Biochemist: How does a nanobody grip a surface where greasy methionine, valine and proline side chains lie among charged ones? That is the problem posed by this cupin domain-containing protein from the Asgard group.

The target sequence: MTDMKIINFNNVEPIEMVPGIFRHTLIFTNNVMMVYFDLKKDAELPMHSHPHTQMGYIVKGKLEFHIYDKKYILKSGDSYLAPSNIEHGARVIEDCIVIDVFNPARDDYK

The starting nanobody: QVQLVETGGGLVQAGGSLRLSCAASGNLSNVVAMGWFRQAPGKQRELVAAIFSTGRTMYADSVKGRFTISRDNTKGSVYLQMNSLKPEDTAVYYCAAVESLGGGNYPTYWGRGTQVTVSS

Computed backbone of the complex, before any changes:
């Protein structure tokens, strides 16, 4: 059984989570959620954690990713993993587009 | 809860300056960013400037070089120095404070806004 859902990020109103961090919740089931993030230069996503496993892919830009008390410079083509309940955060070095996937879906992003 | 009160708005001629102040009260211990947004009639509210708890600042491109955000860390007050004002800067300016609740949940508190009108 399949329920196809097709959506363009332009048809989803962004939510500004913190100054300069915009979320477009794209598609999801109960088990998985795909989110388009538009990150503006100099924005900061404070350290946080959640039970959802999070994977990200940097479509474009440059991001300083913070996890395990380390900082990693990520650029176009790079991926990252924030395991369940592991604290992570970021500083935006150059305007970024990031695709994040969460397992399970985040109810607070729906 | 965080409460925010903006002051310092008014009418000013193009090329002039204004300084906006935002007094914050309540429990500020989880505030991770404060800033200024503005909304002109018929337009969506947009970020003008923000300052993060780390001290890092960010500015909209349209105000970069003209506006300066600053913070009094002891009081939690935030200021916006607006120089070289243009008629396009006319808007209601809102102070905002963003909390981090630790789970990637960032409730935002808003002030009532203060009108800035820049005459040509």
């Amino acid at each position: 059984m399949t329920d196809m859902k097709i959506i363009n990020f332009n048809n989803v109103e962004p939510i500004e989570m913190v100054p300069g961090i915009f979320r477009h919740t794209l598609i999801f089931t109960n088990n998985v959620m795909m989110v388009y993030f538009d990150l503006k230069k100099d924005a900061e996503l404070p350290m946080h954690s959640h039970p959802h496993t999070q994977m990200g892919y940097i479509v474009k830009g440059k991001l300083e990713f913070h996890i395990y008390d380390k900082k990693y410079i990520l650029k176009s083509g790079d991926s990252y993993l924030a395991p369940s309940n592991i604290e992570h955060g970021a500083r935006v070095i150059e305007d970024c587009i990031v695709i994040d996937v969460f397992n399970p879906a985040r109810d607070d992003y729906k | 809860q965080v409460q925010l009160v903006e002051t310092g708005g008014g009418l000013v001629q193009a090329g002039g300056s204004l300084r906006l102040s935002c007094a914050a009260s309540g429990n500020l211990s989880n505030v991770v960013a404060m800033g200024w947004f503005r909304q002109a009639p018929g337009k969506q509210r947009e970020l003008v400037a923000a300052i993060f708890s780390t001290g890092r600042t960010m500015y909209a491109d349209s105000v970069k070089g003209r506006f300066t955000i600053s913070r009094d860390n002891t009081k939690g007050s935030v200021y916006l120095q607006m120089n070289s004002l243009k008629p396009e800067d006319t808007a209601v300016y809102y102070c905002a404070a963003v909390e981090s609740l630790g789970g990637g949940n960032y409730p935002t508190y808003w002030g009532r806004g203060t009108q800035v009108t820049v005459s040509s």

Structural biologist: It has to cover nonpolar patches while leaving charges a partner or access to water. All structures and binding effects here are inferred by computation rather than observed. Numbering runs sequentially along each chain, without an antibody scheme.

Biochemist: Is predicted binding lower or higher after the binder replacement F52L?

Structural biologist: Much lower. In CDR2, F52 rests against target P19, A43 and E44. With leucine no reliable pose emerges, suggesting that greasiness alone cannot substitute for a flat ring.

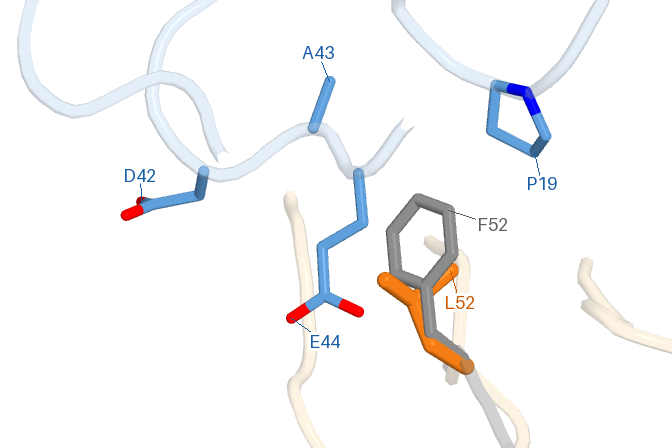
F52L overlaid on the earlier pose beside target P19, A43 and E44, with the old side chain gray, the new one orange and target residues blue. Throughout, dashed lines are the polar contacts of just the one model drawn; the text goes by what most predictions agree on, which may be fewer bonds.

Biochemist: What is the expected affinity change for F52P?

Structural biologist: A large decrease, again without a dependable pose. Proline lacks the aromatic ring's reach and may also distort the backbone.

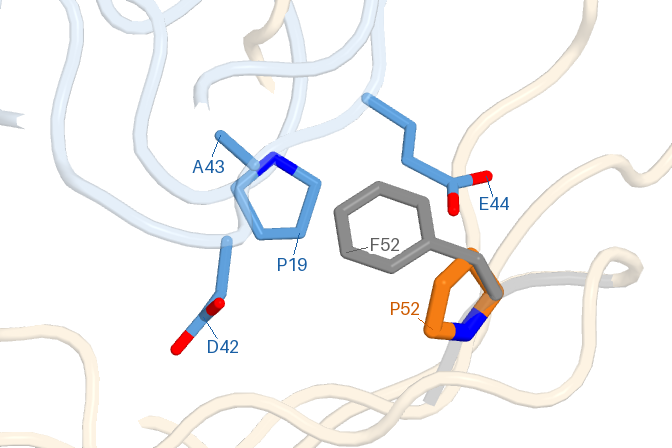
F52P overlaid on the earlier pose near target P19, A43 and E44.

Biochemist: Does F52S favour modelled binding or disfavour it?

Structural biologist: It strongly disfavours it. The complex cannot be placed with confidence. Small, polar serine presumably leaves bare the surface that phenylalanine covers.

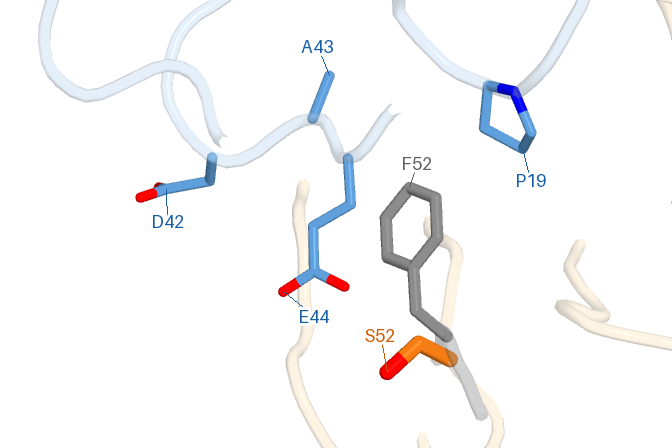
F52S overlaid on the earlier pose near target P19, A43 and E44.

Biochemist: What's T54N likely to do to binding?

Structural biologist: Likely diminish it greatly. T54, also in CDR2, touches target E44 and hydrogen-bonds to it, whereas the variant has no trustworthy pose. Asparagine can donate hydrogen bonds too, but perhaps not with threonine's geometry.

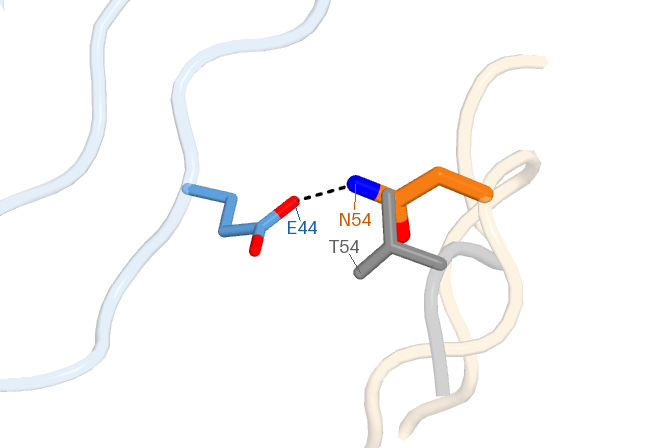
T54N shown with target E44.

Biochemist: Is Y106F predicted to bind worse than the parent sequence?

Structural biologist: No, better, so it is carried forward. Either ring at this CDR3 position lies against target M17, V18, L45 and P46. Shedding a hydroxyl may suit that nonpolar patch, but the unchanged contacts do not establish why.

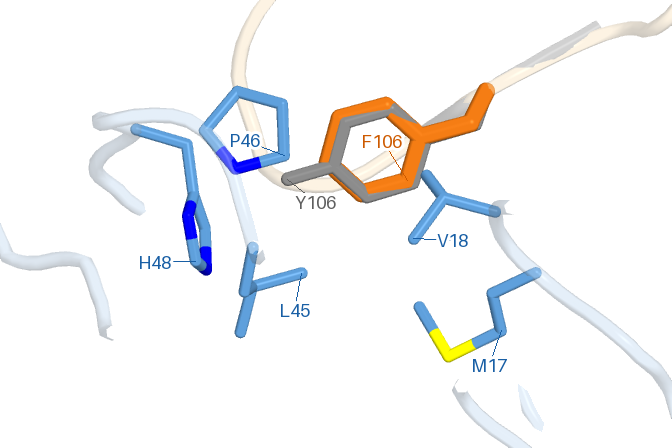
Y106F beside target M17, V18, L45 and P46.

Biochemist: Verdict on F52Y?

Structural biologist: Neutral in the prediction, so F52 stays. Tyrosine keeps the ring's contacts and adds hydrogen bonds to the backbone of target P19 and E44, while binder M58 trades target P19 for K40. The aromatic ring seems to be what counts, and the new bonds may merely repay the cost of taking a hydroxyl out of water.

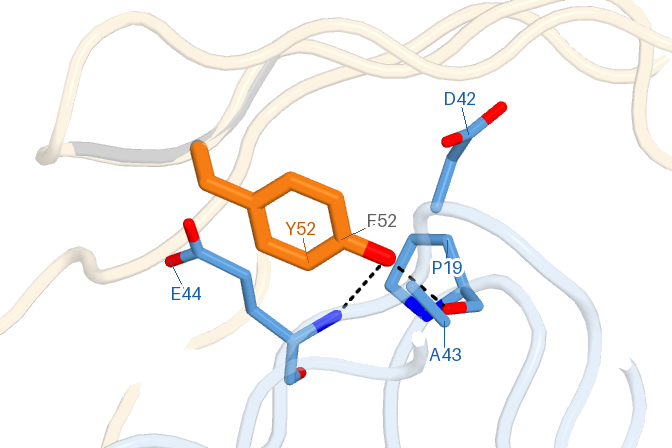
F52Y beside target P19, A43 and E44.

Biochemist: Is computed binding lower or higher after T108Y?

Structural biologist: Higher, and this becomes the parent sequence. Threonine at this CDR3 position has no persistent contact. Tyrosine reaches target M17 and V18 and hydrogen-bonds to the backbone of E16, plausibly extending the covered nonpolar surface. A backbone hydrogen bond to target S49 also shifts from binder G103 to G102.

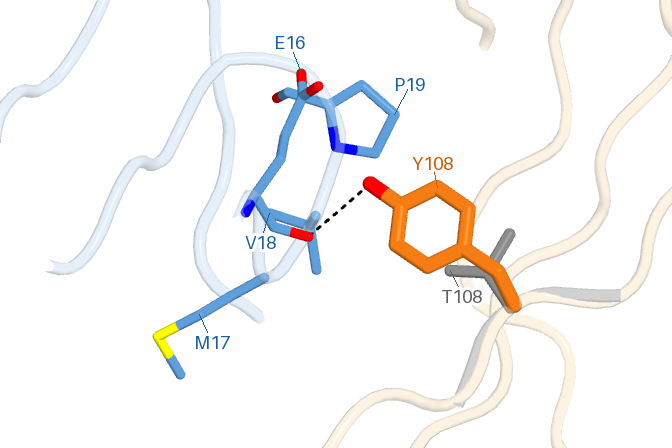
T108Y beside target E16, M17 and V18.

Biochemist: What affinity change is expected for G104V?

Structural biologist: A decrease. This CDR3 glycine only grazes target M17, H48, R106 and Y109. Valine presses against target H50, R106 and D108, but binder G103 loses its backbone hydrogen bond to R106, and binder N105 its bond to D108. A side chain here seems to unsettle the loop.

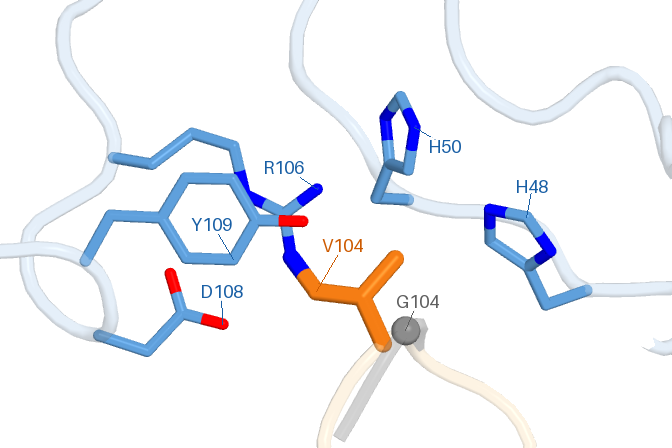
G104V among target H48, H50, R106, D108 and Y109.

Biochemist: Does the prediction favour F106V or disfavour it?

Structural biologist: It disfavours it heavily. Phenylalanine spans target M17, V18, L45 and P46, whereas valine holds no lasting contact. The loop's backbone hydrogen bonds to target S49 and R106 vanish too, and new contacts from binder Y108 do not compensate. The large ring probably anchors CDR3.

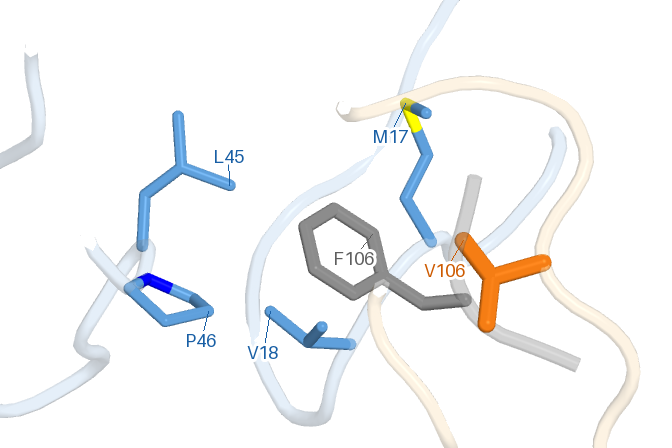
F106V with target M17, V18, L45 and P46.

Biochemist: What's Y108F likely to do to binding?

Structural biologist: Likely nothing, so tyrosine remains. Phenylalanine gives up the hydrogen bond to the backbone of target E16 but lies against E16, M17 and V18. That points to the ring as the source of the earlier gain.

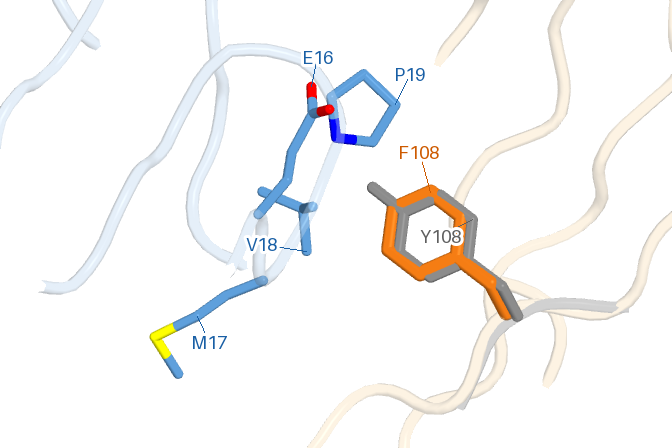
Y108F beside target E16, M17 and V18.

Biochemist: Is F106W a worse binder than the parent sequence in the model?

Structural biologist: No, it is equivalent and is not adopted. Tryptophan covers the same patch and also reaches target H48, while binder Y108 settles against target E16. There is apparently room for a bigger ring, but no reward for it.

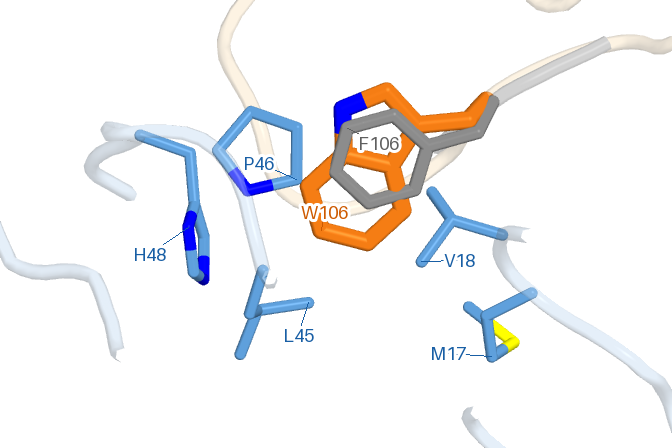
F106W beside target M17, V18, L45, P46 and H48.

Biochemist: And the verdict on G103Q?

Structural biologist: Predicted to be neutral, so glycine stays. This CDR3 residue hydrogen-bonds to target R106 through its backbone, which glutamine does equally well. The added side chain finds no steady partner.

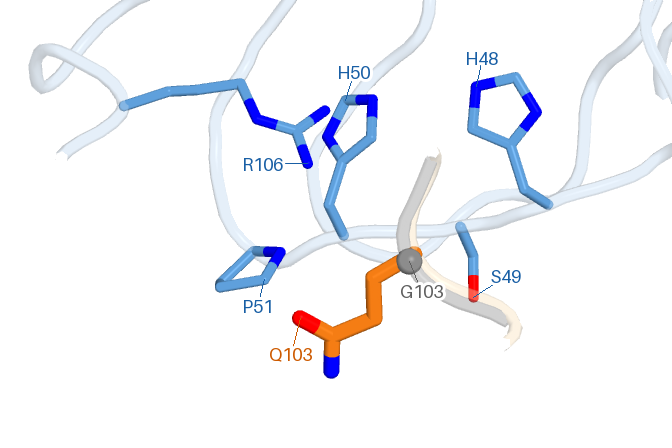
G103Q near target S49, H50 and R106.

Biochemist: Is predicted binding lower or higher after P107R?

Structural biologist: Higher, making this the parent sequence. Neither proline nor arginine at this CDR3 position keeps contact with the target. Elsewhere, binder F52 gains target V18, while hydrogen bonds from binder G102 to target S49 and binder Y108 to target E16 disappear. These contacts do not explain the gain, though removing proline might let the loop settle differently.

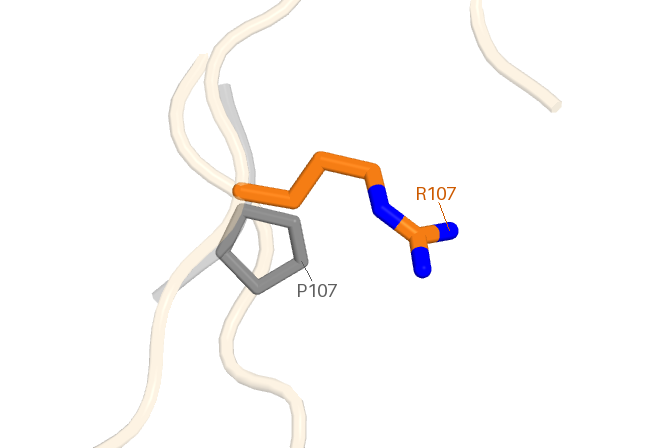
P107R, with no target residue close enough to be drawn.

Biochemist: What affinity change is expected from F52Y on this parent sequence?

Structural biologist: None to speak of, and phenylalanine is retained. Tyrosine again hydrogen-bonds to the backbone of target P19 and E44, but loses the contact with V18. As in the earlier round, extra hydrogen bonds bring no net advantage.

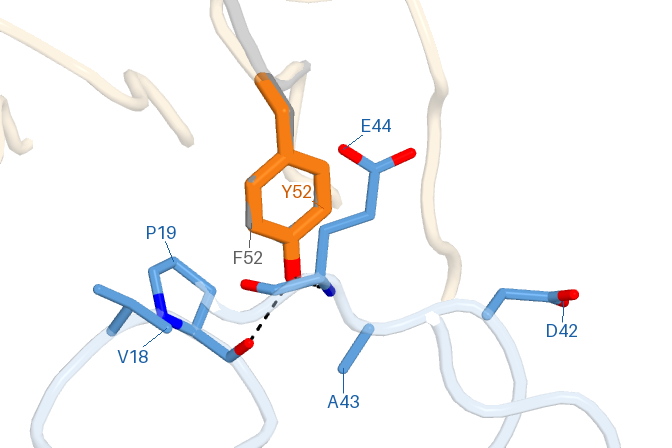
F52Y beside target V18, P19, A43 and E44.

Biochemist: Does G104D favour computed binding or disfavour it?

Structural biologist: It disfavours it. In this parent sequence, glycine makes a backbone hydrogen bond to target Y109. Aspartate touches target M17 and H48, hydrogen-bonds to H48 and Y109, and forms a salt bridge with R106. That looks attractive, but stripping water from a charge is costly. Since valine also falls short, the loop may need glycine's small size or flexibility here.

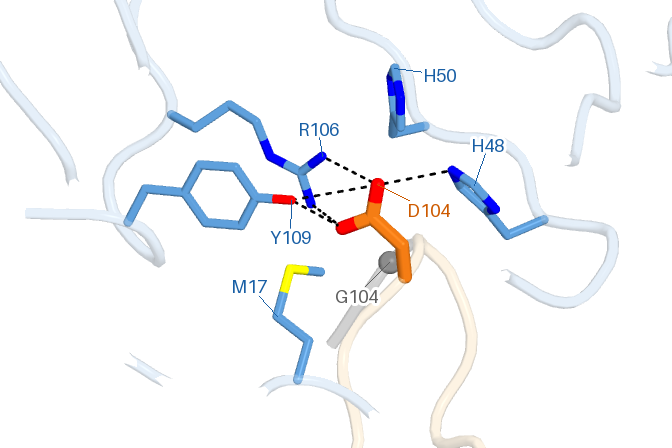
G104D among target M17, H48, R106 and Y109.

Biochemist: What's A50K likely to do to binding?

Structural biologist: Likely diminish it sharply. A50, in CDR2, sits against target P19, and lysine yields no credible pose. A long, charged side chain probably cannot fit where a methyl group meets the proline ring.

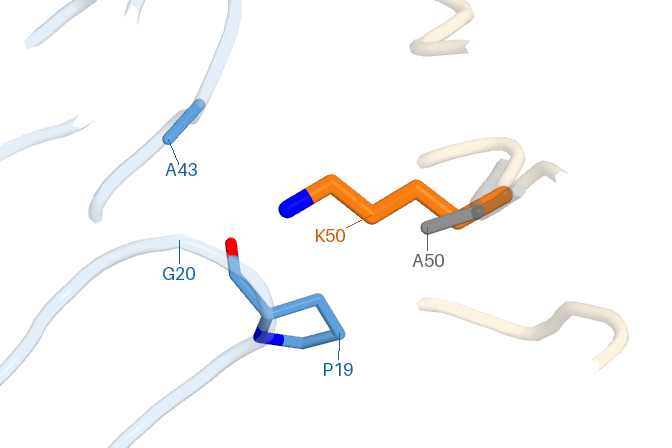
A50K near target P19, G20 and A43.

Biochemist: Is V32R predicted to bind worse than the parent sequence?

Structural biologist: No, about equally, so valine stays. Both residues at this CDR1 position touch target P46. Arginine's hydrocarbon stem can plausibly supply that contact while its charge stays in water.

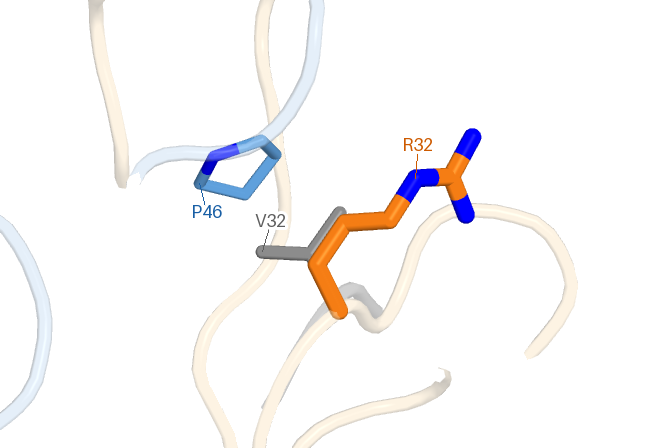
V32R beside target P46.

Biochemist: Verdict on G103E?

Structural biologist: Neutral as modelled, and not carried forward. Glutamate preserves the backbone hydrogen bond to target R106 and adds contact with H50, but brings its negative charge near target D108. Those effects may cancel, or, as glutamine suggests, the side chain may matter little.

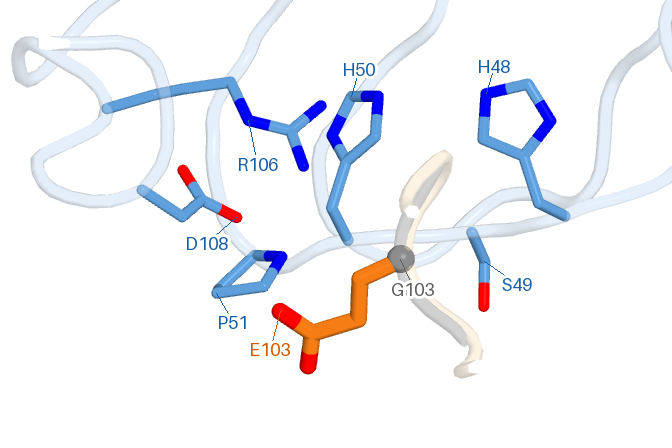
G103E near target H50, R106 and D108.

Biochemist: Is predicted binding lower or higher after F106Y?

Structural biologist: Essentially the same, so phenylalanine remains. The restored tyrosine covers target M17, V18, L45 and P46 as before, although binder F52 loses target V18. Phenylalanine's earlier advantage may therefore depend on the surrounding loop, which has since changed.

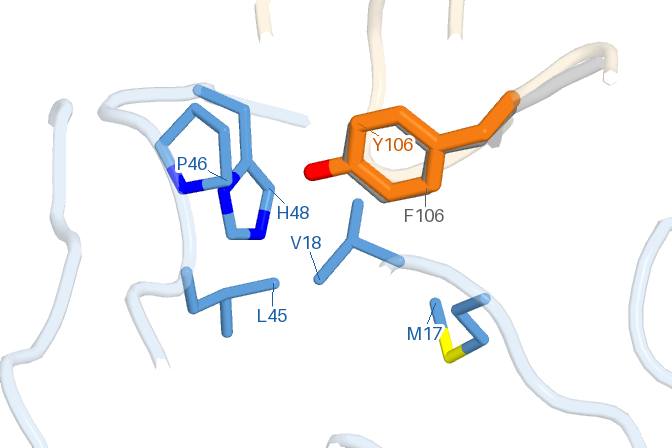
F106Y beside target M17, V18, L45 and P46.

Biochemist: Which design comes out best overall?

Structural biologist: The one carrying Y106F, P107R and T108Y, all in CDR3. It is predicted to bind far better than the starting nanobody, with a confidently modelled interface.

Its sequence: QVQLVETGGGLVQAGGSLRLSCAASGNLSNVVAMGWFRQAPGKQRELVAAIFSTGRTMYADSVKGRFTISRDNTKGSVYLQMNSLKPEDTAVYYCAAVESLGGGNFRYYWGRGTQVTVSS

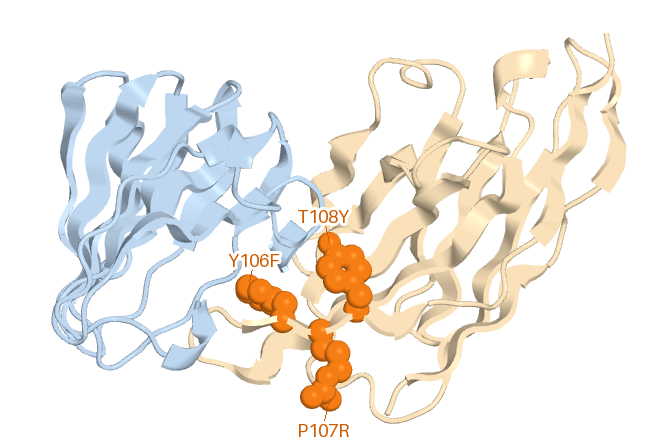
The whole final complex, with the target pale blue, the binder pale orange and the side chains that differ from the start as orange spheres.

Biochemist: So what does this target want from a binder?

Structural biologist: The predictions favour aromatic rings at binder positions 52, 106 and 108. Position 52 covers target P19, A43 and E44, with phenylalanine or tyrosine. Position 106 spans target M17, V18, L45 and P46, and accepts phenylalanine, tyrosine or tryptophan. Position 108 adds cover over target M17 and V18, with or without a hydroxyl.

Around those rings, they favour keeping the binder's small A50 against target P19, its T54 hydrogen-bonded to target E44, and glycine at 104. Binder R56 also forms a salt bridge with target E44, though its importance is untested. Arginine is preferred to proline at binder 107 for unclear reasons, while binder positions 32 and 103 tolerate the replacements tried.

They argue against nonaromatic residues at binder 52 or 106, a long charged residue at 50, asparagine at 54, and side chains at 104, even one that offers a salt bridge.